The target is a bacterial DUF1080 domain-containing protein.

Target sequence: MELYSKSRIEGSFKGWTGRGTYELVNGQIWVQTNYKYKYSHSFQPLTQIWKNGSRFFLGVEGMKDKIEVRRTPTDYQSPHIN

Starting antibody Fv, numbered sequentially along its heavy (H:) and light (L:) chains: VH: QVQLVESGGGVVQPGRSLRLSCAASGFTFSDHHMHWVRQTPDRGLEWVAIIIPDGGGSFYADSVKGRFTISRDNYKNTLYLQMNSLRAEDTAVYFCARGQKDDDDYKYLDYWGQGTLVTVSS VL: DIQMTQSPSTLSASVGDRVTITCRASQSIDDELAWYQQKPGKAPKLLIYKASTLQTGVPSRFSGSGSGTEFTLTISGLQPDDFVTYYCLQDNINLTFGQGTKVEIK

Every structure and binding verdict here is a prediction from a modeled interface, with nothing measured.

## H:G57F and H:D103N

H:G57, in CDR-H2, only grazes the target's G18, while H:D103, in CDR-H3, hydrogen-bonds through its backbone to the target's Y37. Does H:G57->F/H:D103->N at least match the starting design? Yes, predicted binding is about level, and the starting design remains the current lead.

H:F57 packs against R19, T21 and V31, and H:N103 keeps the backbone bond while reaching Y39. However, H:F59 loses contact with G18, and the added packing brings no clear net gain.

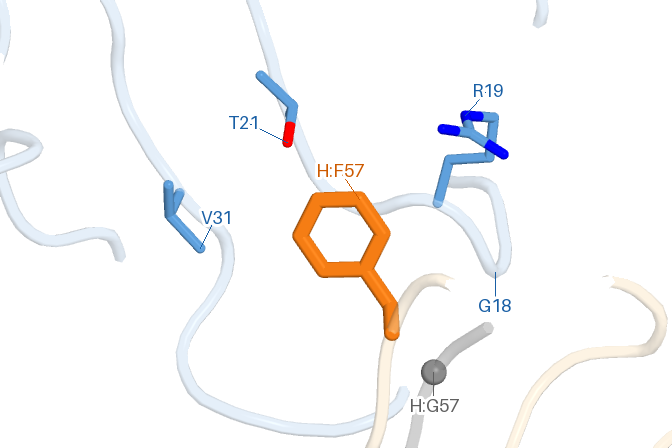
H:G57->F near G18, R19, T21 and V31, with old side chains gray, new ones orange and target residues blue. Each close-up shows one of several predicted models, with close polar atoms joined by dashes; the description keeps to bonds found in a majority of the models.

## H:Q100Y and L:N94Y

H:Q100 brushes Y35 and Y37. L:N94, in CDR-L3, packs against and hydrogen-bonds to N34, and bonds to the Y35 backbone through both its own backbone and its side chain. Does H:Q100->Y/L:N94->Y improve predicted affinity? No, it drops sharply.

The candidate has no reliable bound structure. A tyrosine probably cannot reproduce the short reach of asparagine's amide to the target backbone, though H:Y100 may share the blame.

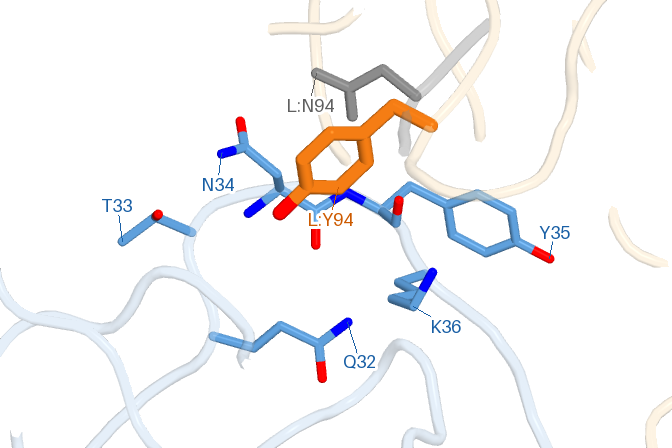
L:N94->Y laid onto the earlier pose, beside target residues Q32 to K36.

## H:I52Y and H:G57T

In CDR-H2, H:I52 rests against G18 and R19, and H:G57 just reaches G18. Would you agree that H:I52->Y/H:G57->T makes a better binder? The prediction agrees, and this candidate becomes the current lead.

H:Y52 keeps G18 and extends to Y35 and Y37, while H:T57 packs on R19 and hydrogen-bonds to its backbone. The aromatic ring plausibly suits the target's tyrosines, with threonine taking over at R19. Together they seem to outweigh the packing H:H33 loses on Y35 and H:F59 loses on G18.

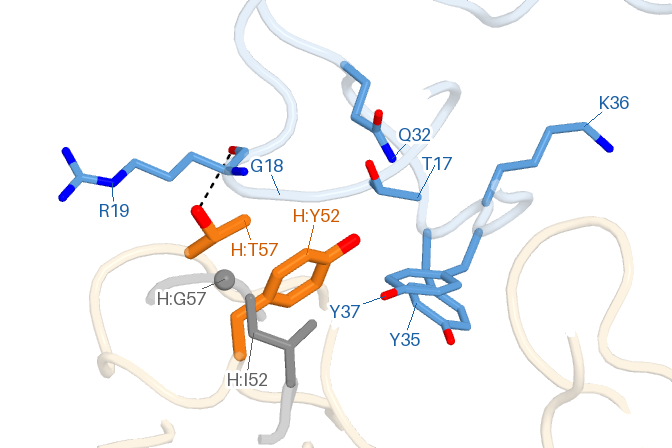
H:I52->Y/H:G57->T with the target's G18, R19, Y35 and Y37.

## H:G56A and L:I93N

H:G56 has no lasting target contact, and L:I93 packs against N34. How does H:G56->A/L:I93->N look for binding? Promising: predicted binding improves, and both swaps join the current lead.

The contacts do not explain the gain. H:A56 only skims R19, L:N93 only skims N34 and Y35, and H:T57 loses its bond to the R19 backbone. Alanine may stiffen its loop, or asparagine may suit a partly exposed spot better than isoleucine.

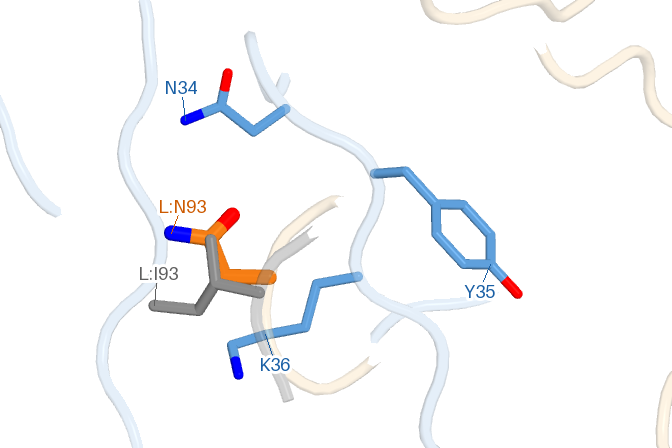
L:I93->N beside the target's N34, Y35 and K36.

## H:K101R and H:K107E

In the current lead's CDR-H3, H:K101 grazes Y37 and H:K107 makes no consistent contact. Is H:K101->R/H:K107->E at least as good? Yes, it is predicted to be about equal, so the current lead stays.

H:R101 packs on Y37, H:E107 packs on and hydrogen-bonds to Y35, and H:D105 engages K38 and the Y39 backbone. Meanwhile, H:Q100 loses its packing on Y37 and L:D30 its salt bridge to K38, so gains and losses may cancel.

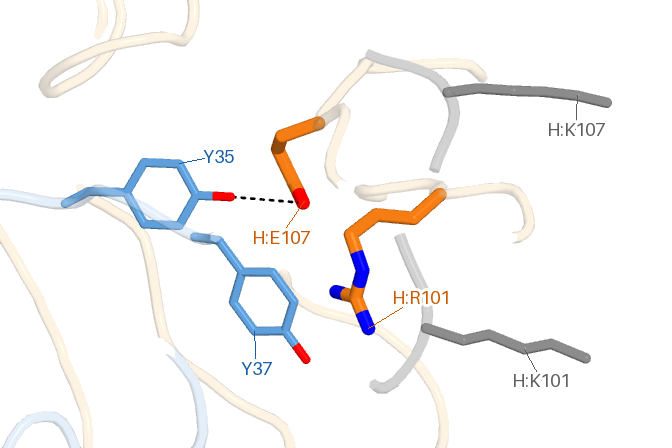
H:K101->R/H:K107->E near Y35 and Y37, with the old binder laid onto the new pose.

## L:N92S and L:N93P

L:N92 hydrogen-bonds to K36 through backbone and side chain, and also to D65. L:N93 lightly touches N34 and Y35. Would L:N92->S/L:N93->P raise predicted affinity? No, it falls steeply.

No dependable pose emerges. Serine may be too short to keep asparagine's side-chain bonds, and proline could distort the backbone beside L:N94. Either might dislodge CDR-L3.

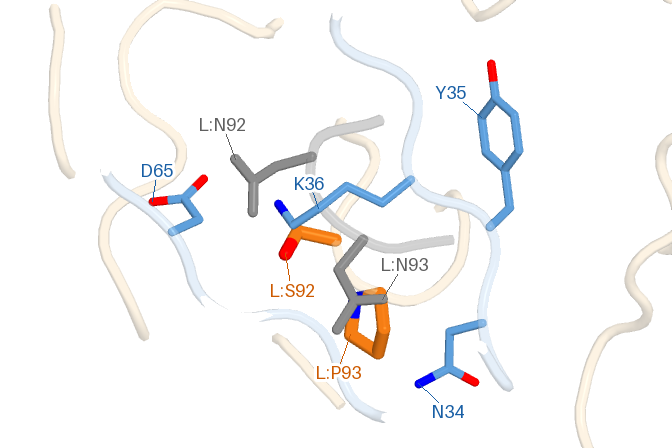
L:N92->S/L:N93->P laid onto the earlier pose, near N34, Y35, K36 and D65.

## H:F59L and L:N94H

H:F59 lies along Q32, T33, N34 and Y35, while L:N94 packs on N34 and bonds to the Y35 backbone. Is it fair to call H:F59->L/L:N94->H the better binder? No, it is predicted to bind far worse.

The model cannot place this candidate with confidence. Leucine lacks phenylalanine's broad, flat face, and histidine holds its polar atoms differently from asparagine. Both swaps affect the same stretch of target, and their effects cannot be separated.

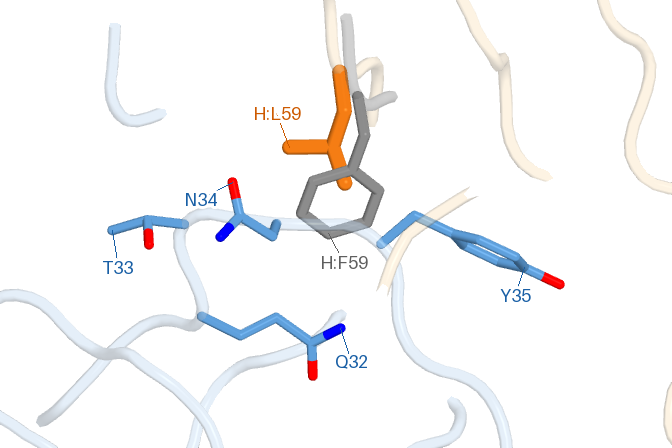
H:F59->L laid onto the earlier pose, against Q32, T33, N34 and Y35.

## H:S58K and L:N93Y

H:S58 has no steady partner on the target, and L:N93 sits lightly against N34 and Y35. What is the outlook for H:S58->K/L:N93->Y? Poor: modeled binding deteriorates badly.

H:K58 remains unengaged. L:Y93 packs against N34 and hydrogen-bonds to it, but L:N94 loses its own packing there. The bulky ring may be gaining contact at the expense of a more important neighbor.

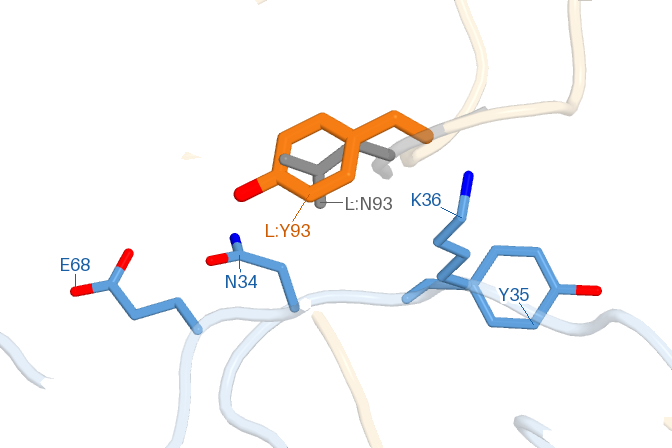
L:N93->Y with the target's N34, Y35, K36 and E68.

## H:Y52L and H:F59L

H:Y52 packs on Y35 and Y37, and H:F59 covers Q32 through Y35. Can H:Y52->L/H:F59->L hold its own against the current lead? No, its predicted binding falls far short.

There is no trustworthy pose to inspect. Leucine is hydrophobic too, so the likely problem is the loss of aromatic size and shape. Both candidates carrying H:L59 have fared badly, although each had another swap.

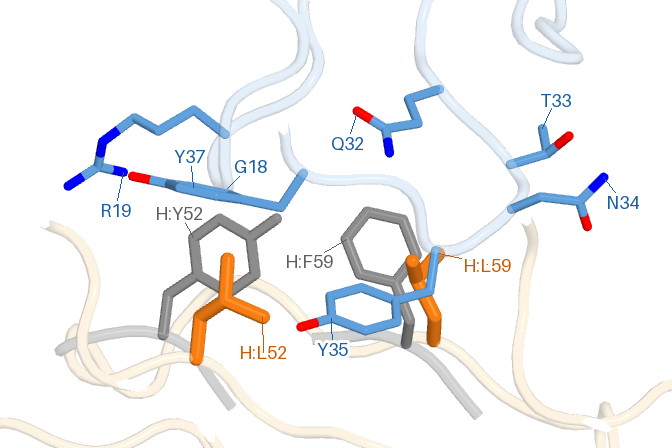
H:Y52->L/H:F59->L near G18, R19, Q32 to Y35, and Y37.

## H:D54N and H:G99A

H:D54 forms a salt bridge with R19, and H:G99, in CDR-H3, has no regular target contact. Does H:D54->N/H:G99->A strengthen predicted affinity? Yes, it improves, making this the current lead.

H:N54 only brushes G18 and R19, H:A99 stays clear of the target, and H:T57 gains a hydrogen bond to the G18 backbone. The R19 salt bridge disappears, as do those from L:D30 and L:E32 to K38 and the packing of H:Q100 on Y37.

The contacts hardly account for the result. Exposed salt bridges often contribute little because water competes for the charges, and alanine might steady CDR-H3, but neither swap is tested alone.

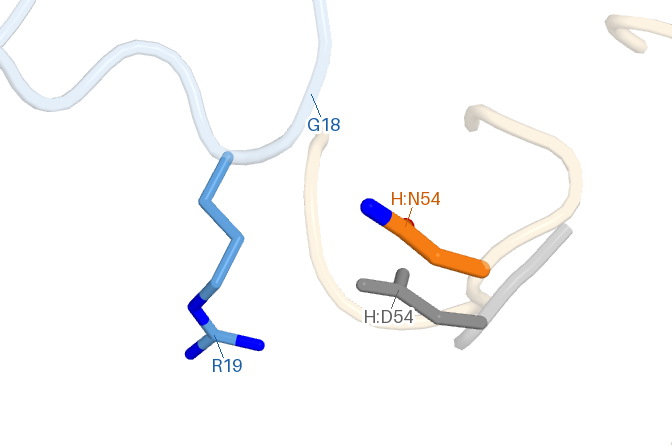
H:D54->N beside the target's G18 and R19.

## H:P53S and H:K101R

Neither H:P53, in CDR-H2, nor H:K101 makes steady contact in the current lead. Would you back H:P53->S/H:K101->R as an improvement? The model would not, as it predicts weaker binding.

Neither new residue engages the target, so contacts offer no explanation. Proline restricts its backbone, and losing it could loosen the loop that presents H:Y52.

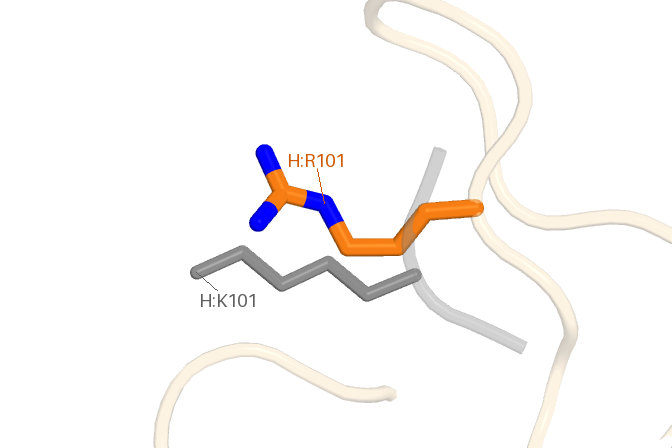
H:K101->R, with no target residue close enough to draw.

## H:K101R and H:K107E in a new setting

This pair returns on a lead that now carries H:N54 and H:A99. Here H:K101 has no stable contact and H:K107 grazes Y37. How does H:K101->R/H:K107->E fare? Poorly, with predicted binding declining.

H:R101 again packs on Y37, now joined by H:D105, and H:E107 again packs on and hydrogen-bonds to Y35. These added contacts do not explain the decline. Since the same pair tied earlier, its effect seems to depend on the surrounding sequence.

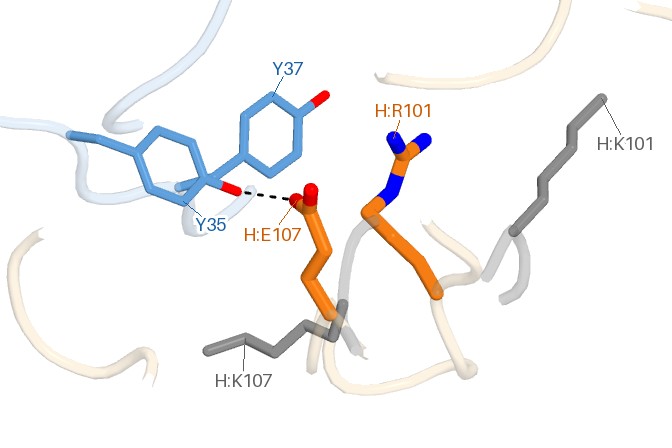
H:K101->R/H:K107->E beside the target's Y35 and Y37.

## H:H33F and H:K101R

H:H33, in CDR-H1, packs against Y37, while H:K101 has no settled partner. Does H:H33->F/H:K101->R keep pace with the current lead? No, it falls short in the prediction.

H:F33 still packs on Y37 and H:R101 remains unengaged, leaving no visible cause. Histidine's smaller, polar ring may fit better, though the arginine could also contribute.

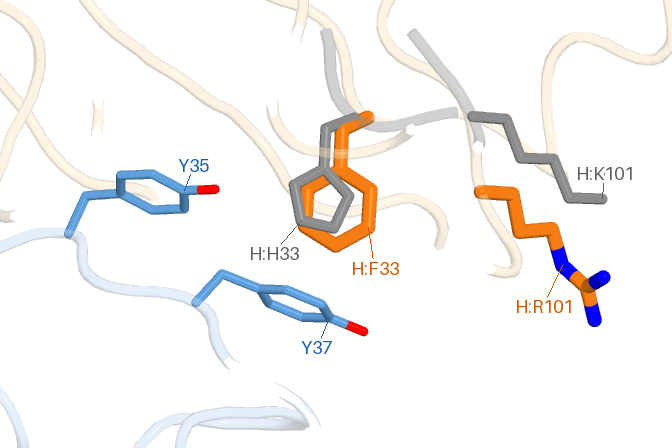
H:H33->F/H:K101->R with the target's Y35 and Y37.

## H:P53S and H:K107E

H:P53 makes no steady target contact, and H:K107 just reaches Y37. Is H:P53->S/H:K107->E expected to bind more tightly? No, predicted affinity drops a long way.

H:S53 stays off the target, while H:E107 hydrogen-bonds to Y35 and packs on Y37. The framework also comes into play, with H:W47 on Y35 and H:K65 bonding to the T33 backbone. That may signal a shifted, less favorable fit. Both swaps have appeared in other losing pairs, so neither can be singled out.

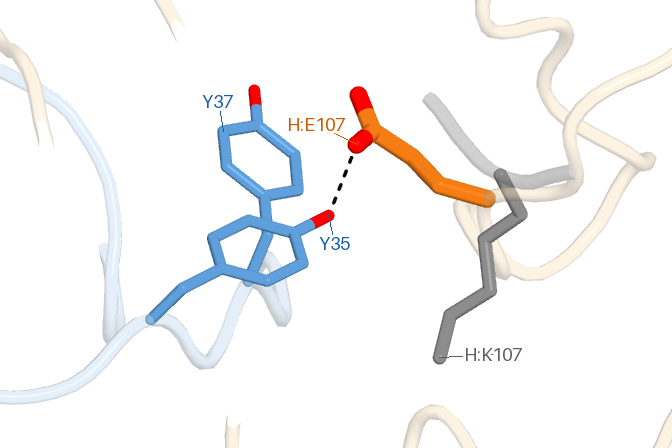
H:K107->E near the target's Y35 and Y37.

## H:S58K and H:K101R

H:S58 and H:K101 both lack consistent target contacts. Would you say H:S58->K/H:K101->R beats the current lead? The prediction puts them about equal, so the current lead stays.

Neither new side chain finds a partner. Tolerance of H:K58 here suggests that L:Y93 drove the earlier steep loss, although the background has since changed.

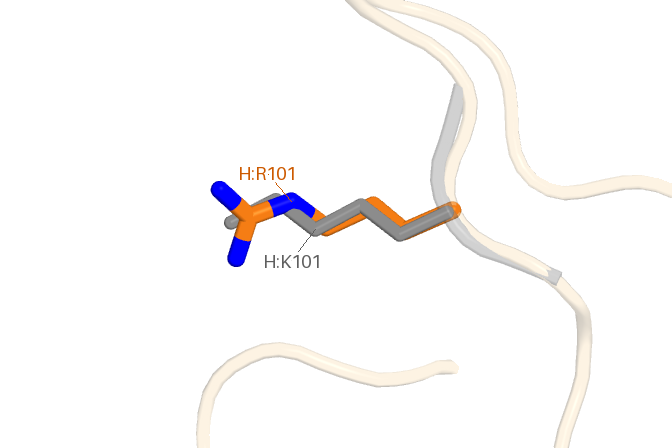
H:K101->R, with no target residue near enough to show.

## What this target wants

The best design overall carries H:I52->Y/H:D54->N/H:G56->A/H:G57->T/H:G99->A/L:I93->N. It is predicted to bind far better than the starting design, with a confidently modeled interface.

Final sequence: VH: QVQLVESGGGVVQPGRSLRLSCAASGFTFSDHHMHWVRQTPDRGLEWVAIIYPNGATSFYADSVKGRFTISRDNYKNTLYLQMNSLRAEDTAVYFCARAQKDDDDYKYLDYWGQGTLVTVSS VL: DIQMTQSPSTLSASVGDRVTITCRASQSIDDELAWYQQKPGKAPKLLIYKASTLQTGVPSRFSGSGSGTEFTLTISGLQPDDFVTYYCLQDNNNLTFGQGTKVEIK

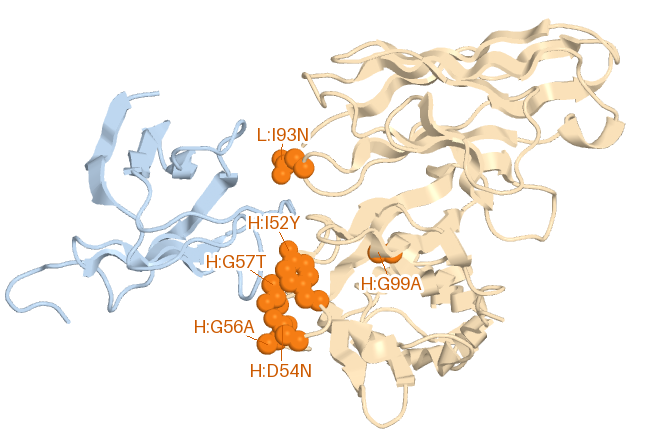
The final complex, with the target pale blue, the binder pale orange and side chains that differ from the start as orange spheres.

The predictions favor aromatic packing around the target's Y35 and Y37. H:Y52 touches both, H:F59 covers Q32 through Y35, and H:H33 and H:Y106 lie against Y37. H:I50 and L:L95 add aliphatic packing on Y35.

They also favor compact polar side chains where hydrogen bonds form: L:N92 at K36, L:N94 at the Y35 backbone and H:T57 at the G18 backbone. At the edges, H:D104 packs on Y39 and L:D30 pairs with K64, but a salt bridge to R19 appears dispensable. Alanines at H:56 and H:99 and asparagines at H:54 and L:93 came with predicted gains despite little or no direct contact.

Because every swap came in a pair, the warnings are tentative. The predictions discourage leucine at H:52 and H:59, rings at L:94, tyrosine or proline at L:93, shortening L:N92, and replacing H:P53 or H:H33. Extra contacts from H:R101 or H:E107 never brought a predicted gain.